A leucine sits directly after the serine of this target's signature lipase motif, and the starting binder gathers aromatic rings around it. The target is a lipase family protein from Burkholderia, and the binder is a 90-residue minibinder.

Target sequence: MTLVGHSLGAALAICAAAALTSAGRAPAAVYGFEPPRVAAGPRLGLLLAAVQINLFKNGNDVVPDVPLGWRHVALLTHIGVPALPFPNVEDHAIDRVIAALAPSTLGSTK

Starting binder: FYFIIHKDDDDDPVSIRERALELAREYKKNSKKGDKATLKFIEALMSGEAEKYFKKFLKADKKAFKEVLSGKLSPSSFDSDKPRVFKMPQ

Predicted complex (target, then binder):
Amino acid sequence: MTLVGHSLGAALAICAAAALTSAGRAPAAVYGFEPPRVAAGPRLGLLLAAVQINLFKNGNDVVPDVPLGWRHVALLTHIGVPALPFPNVEDHAIDRVIAALAPSTLGSTK
Amino acid sequence: FYFIIHKDDDDDPVSIRERALELAREYKKNSKKGDKATLKFIEALMSGEAEKYFKKFLKADKKAFKEVLSGKLSPSSFDSDKPRVFKMPQ
């Protein structure tokens, strides 16, 4: 069972993974695109430590940088080329995420 | 707002990036355009109200998590190749 979400949907998928893990039914993987930070402290990351969680931040999307003082439950994989040289919401769009993941994406790092 | 429950395939994709691409495309296909709730969510995050928003989400989500925990997202759902869209209350 794999959970997949974008934006708030990514936050929901992580929370569902926590509930499932607590019930002894941990998902095989979670894929989160442009997730906000969902952990206010270390407990959520510790709960999910054995779960495969793949998180993606496209360009300079501001959403994965907030809320301030919170943290992600897994490392982010940075993808795509920033639409702007500063934090923005254009990089948040699922279509830009798809384009960044597609083969031959201009400007992707090796 | 959505997340998708997808049954794991017998044959894994060759890479995490390729799997992510497949799942992102599938997510877009199953989601509605014009996500006004996303803009409201971004505004709440930017204003520093994220903790209040997540507390309301977690409270409203409790029923949905009970349904997941009790197995009301059916075992037959895990035998399907089709993704399951699970919509959380706002």

Every structure and binding effect here is inferred by computation, and none has been measured. Mutations are always in the binder, and each mutant is compared with the template, the best design so far.

What does L73I do in a binder loop?

Result: Predicted binding is about the same, and the template stays. Neither side chain makes steady contact with the target.

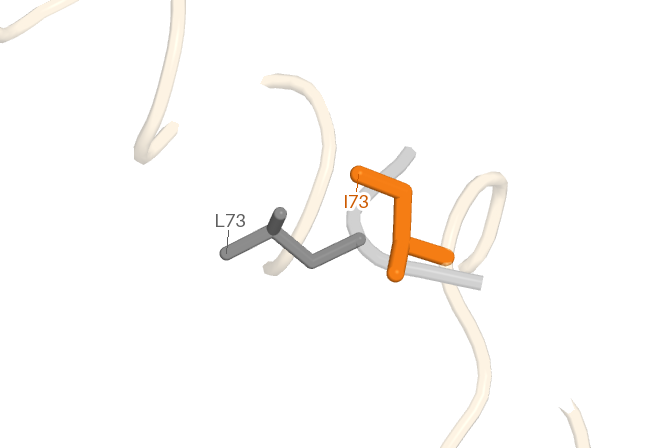
L73I, with the old side chain gray and the new one orange; target residues, blue in other close-ups, are too distant to draw. The close-ups each come from a single predicted structure, whose polar contacts are dashed; the text counts only contacts that most of the models share.

How does R25K/L45S/M46Q fare across helices 1 and 2?

Result: The model sees little difference, so the template is kept. K25 rests on target I98 as arginine did. S45 gives up leucine's packing on target P36, V66 and P67, only grazing V66. New contacts may compensate, including Q46 on target V89 and binder F41 and A50 on target V66.

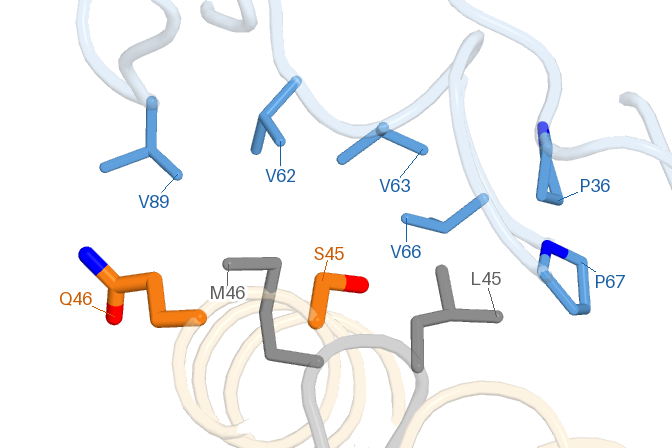
L45S and M46Q with target P36, V62, V63, V66, P67 and V89.

What comes of I42A/L45V/A60M/M88F?

Result: This mutant is a better predicted binder and becomes the template. In helix 2, A42 keeps target V89 and trades V63 for H92, while V45 settles against target V62, V63 and V66. In helix 3, M60 reaches target L12, which position 88 in strand 2 still touches. The nonpolar surfaces may fit better, but no single mutation can take the credit.

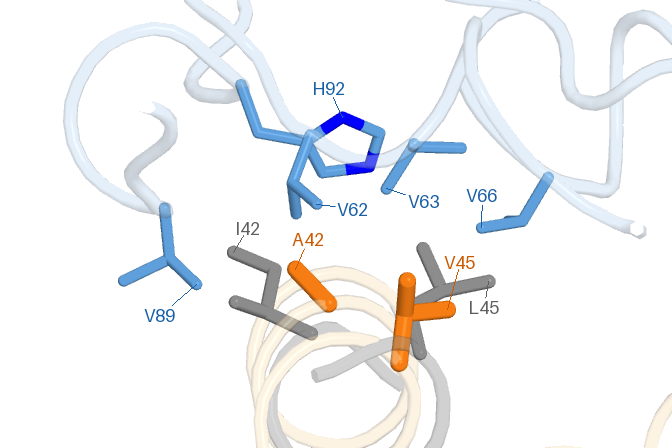
L45V and I42A with target V62, V63, V66, V89 and H92, the old binder overlaid on the new pose.

And A20V/A24F/F57S/L69E, in helices 1 and 3?

Result: By the model, it is far less likely to bind, and it is dropped. No reliable pose emerges, so only the old contacts offer clues. Binder A20 and A24 lie against target F33, where a large ring at 24 may not fit. F57S and L69E put polar groups where the binder covered target A11, L12, C15 and L20.

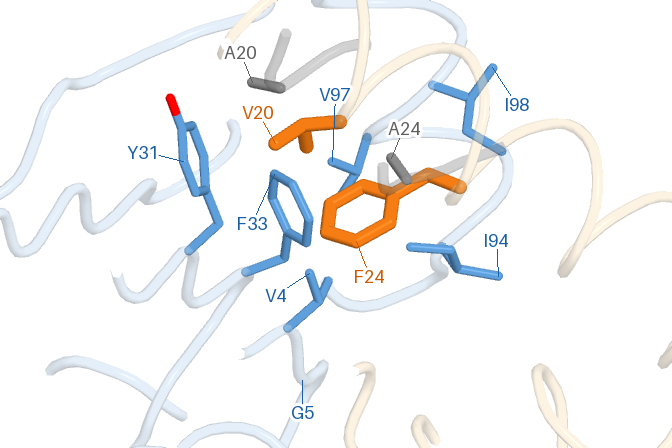
A24F and A20V, overlaid on the template's pose, with target V4, Y31, F33, I94 and I98.

Does R19Y/L58A/L69Q change the prediction?

Result: Hardly, and the template stands. Y19 in helix 1 lies on target Y31 as arginine did. In helix 3, A58 and Q69 let go of target W70 and L20 respectively, which suggests those contacts are dispensable here.

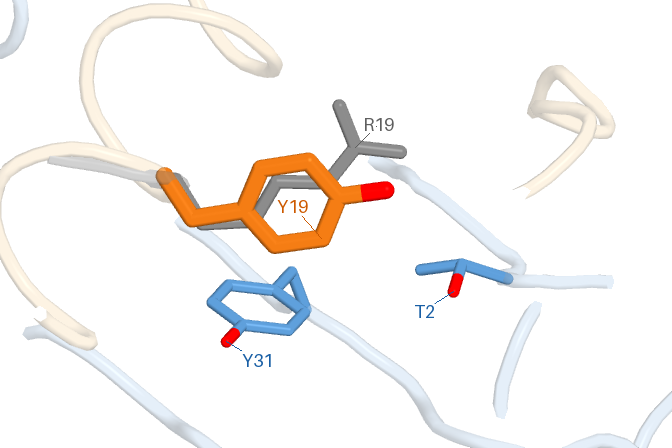
R19Y with target T2 and Y31.

What happens with Y2F/D8M/V45N?

Result: It is a poorer predicted binder and is set aside. F2 in strand 1 remains marginal, but M8 in the following loop loses aspartate's hydrogen bonds to target M1 and T2. The pose shifts, and N45 leaves the target's valine cluster to hydrogen-bond with target R25. Either loss could matter.

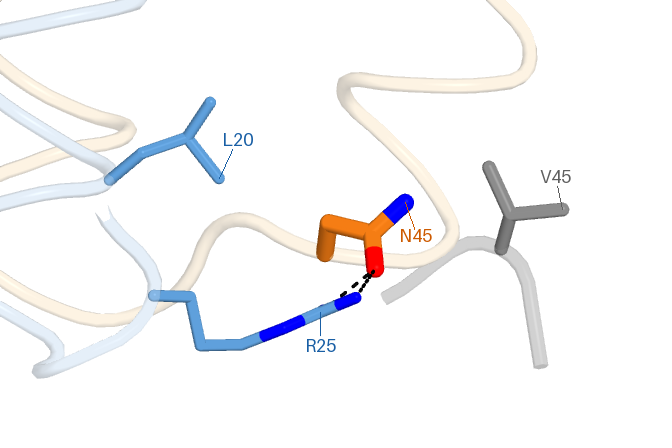
V45N with target L20 and R25, the old binder overlaid on the new pose.

What does the added hydroxyl of F41Y do in helix 2?

Result: The mutant is about as likely to bind, by the model, so F41 stays. Tyrosine keeps target L8 and V63, though not P36. Either ring seems acceptable in this nonpolar spot.

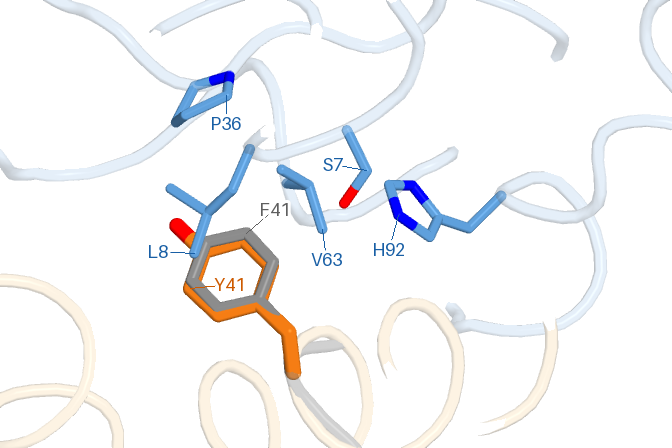
F41Y with target S7, L8, P36, V63 and H92.

How does helix 3 respond to K56N/D61R/A64V?

Result: The model finds this mutant more likely to bind, making it the new template. R61 packs against target C15, which aspartate only brushed, and V64 reaches target A16. N56 stays off the interface. Binder V68 and P75 also pick up target L20 and M1 respectively. Wider coverage of the target helix is a plausible reason for the joint gain.

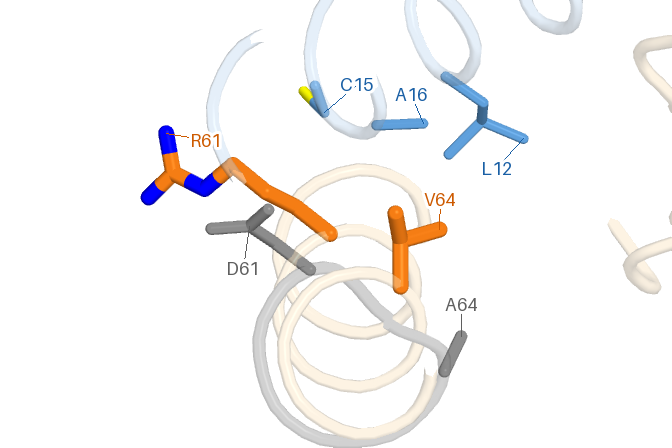
D61R and A64V with target L12, C15 and A16.

Where does F1Y/A24P/R25Q/K28E lead?

Result: To a poorer predicted binder, which is not kept. Y1, P24 and Q25 retain their respective target partners L8, F33 and I98. E28, however, loses lysine's salt bridge to target D95 and brings a like charge toward it. Proline may also strain helix 1, where binder R17 and A20 lose contacts.

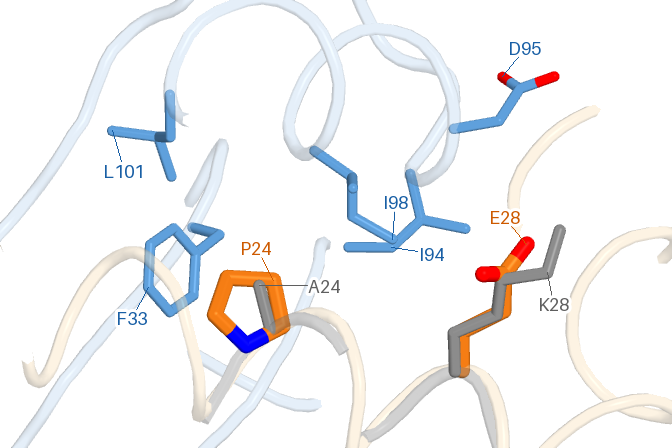
K28E and A24P with target F33, I94, D95, I98 and L101.

What about I16F/A42R/V45F/V64S?

Result: Binding becomes far less likely in the model, and the template is retained. F16 in helix 1 adds target F56 and T77, but R42 only skims target V89, F45 trades target V66 for V89, and S64 releases target A16. Binder T38 and F41 lose contacts too, suggesting that the bulkier residues unseat helix 2.

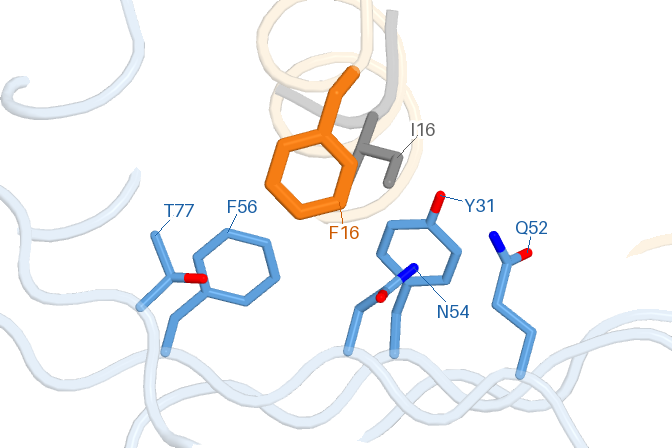
I16F with target Y31, Q52, N54, F56 and T77.

How does F3L/A20L/L69V/S74L compare?

Result: It is roughly level as a predicted binder and is not carried forward. L3 in strand 1 keeps target A13 but loses L12 and A16. Binder L20 holds target Y31, F56 and L101 without F33, and position 69 stays out of contact. In a loop, L74 swaps a hydrogen bond to target R25 for packing on target L20 and R25, perhaps offsetting the losses.

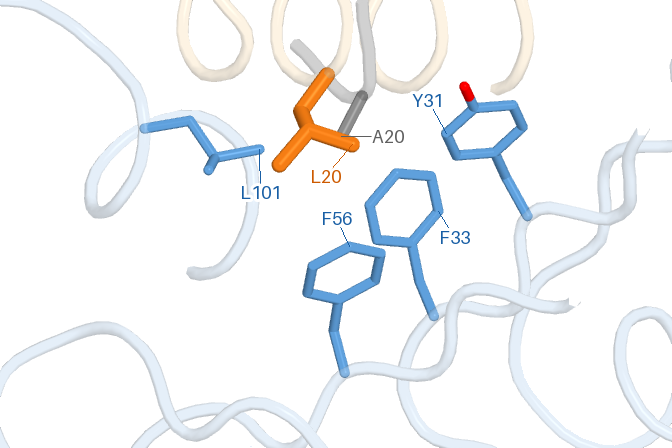
A20L with target Y31, F33, F56 and L101.

What follows from R17K/L21F/F54A?

Result: The model rates it less likely to bind, so it is discarded. In helix 1, F21 adds target P103, but K17 loses arginine's hydrogen bond to the backbone of target A100. In helix 3, A54 touches target W70 in place of the ring's partners, P36 and P67. These losses seem to outweigh the additions.

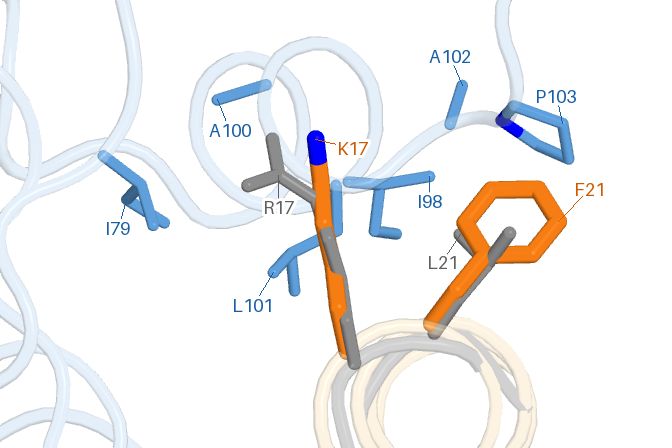
L21F and R17K with target I98, A100, L101, A102 and P103.

What is the effect of V45E alone?

Result: The mutant is a poorer predicted binder, and valine stays. V45 packed against target V62 and V66, whereas glutamate finds no steady partner. A carboxylate is costly to bury, and these valines offer it no hydrogen bond through their side chains, which probably explains the drop.

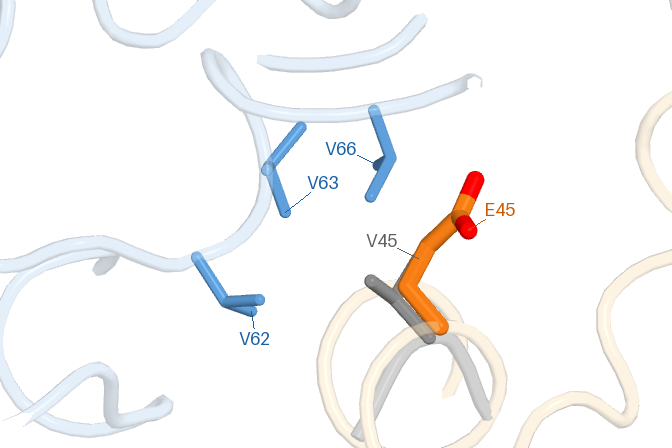
V45E with target V62, V63 and V66.

How does I5V/F41S/F88Q turn out?

Result: It is a far poorer predicted binder and goes no further. V5 in strand 1 preserves contact with target M1 and L3. S41, though, loses target L8, P36 and V63, and Q88 loses target L12. Replacing the rings with polar groups is the likeliest cause, although their effects cannot be separated.

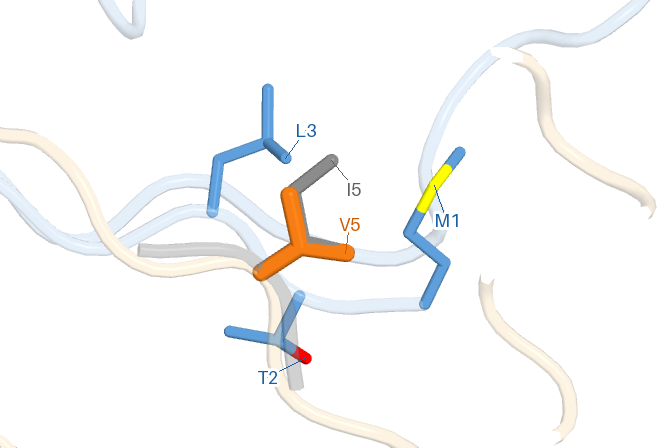
I5V with target M1, T2 and L3.

What does L73I do on the current template?

Result: This time the mutant is more likely to bind, by the model, and takes over as template. Both side chains merely graze target L20. Elsewhere, binder I4 gains packing on target V4 and binder F65 loses target A18. The contacts do not explain why a previously neutral mutation now helps.

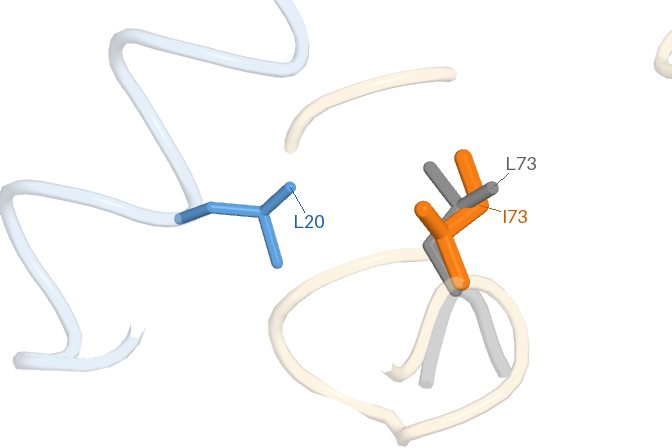
L73I with target L20.

What does A20L/F41K/A42G/E43N bring?

Result: The model makes it far less likely to bind, and the template holds. The mutant cannot be placed with confidence. A20L appeared earlier in a neutral mutant, so suspicion falls on helix 2. K41 puts a charge where a ring met target L8, P36 and V63, and G42 may loosen the helix beside target V89 and H92. Binder E43 had only a glancing contact to lose.

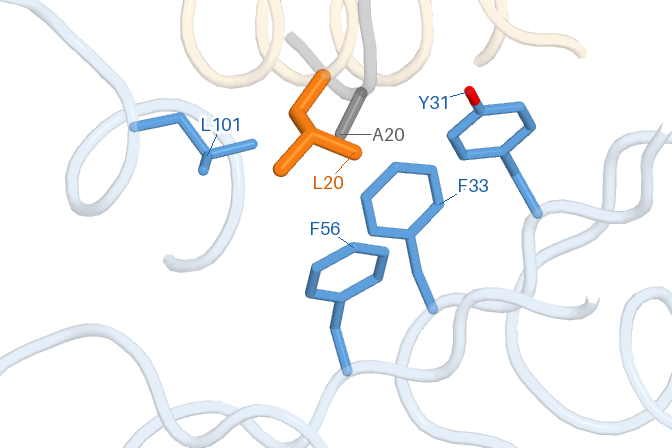
A20L with target Y31, F33, F56 and L101.

The best design overall carries I42A/L45V/K56N/A60M/D61R/A64V/L73I/M88F. It is a far better predicted binder than the start, and its interface is modelled with confidence.

Final binder: FYFIIHKDDDDDPVSIRERALELAREYKKNSKKGDKATLKFAEAVMSGEAEKYFKNFLKMRKKVFKEVLSGKISPSSFDSDKPRVFKFPQ

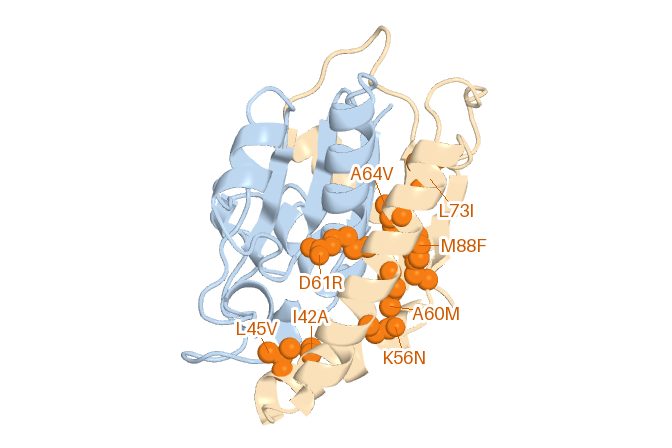
The final complex, with the target pale blue, the binder pale orange and side chains that differ from the start as orange spheres.

The predictions favor a broad nonpolar interface with a few polar anchors. Binder I4 and H6 pair through their backbones with target V4 and T2, and binder D8 adds hydrogen bonds at the end of that target strand. In helix 1, the favored designs keep a small A24 against target F33, R17 bonded to the target backbone and K28 paired with target D95, though these were only changed alongside other mutations.

In helix 2, the model prefers an aromatic ring at 41 against target L8 and V63, alanine at 42, and a compact nonpolar residue at 45 for the target's valines. It also favors binder F54 on target P36 and P67, with binder F57, R61, V64 and F88 covering the target helix around L12, C15 and A16. The changes to avoid, by these predictions, are negative charge at binder 45 or near target D95, bulk or proline at binder 24, crowding in helix 2, and small or polar replacements for the binder's rings at 41, 54, 57 and 88.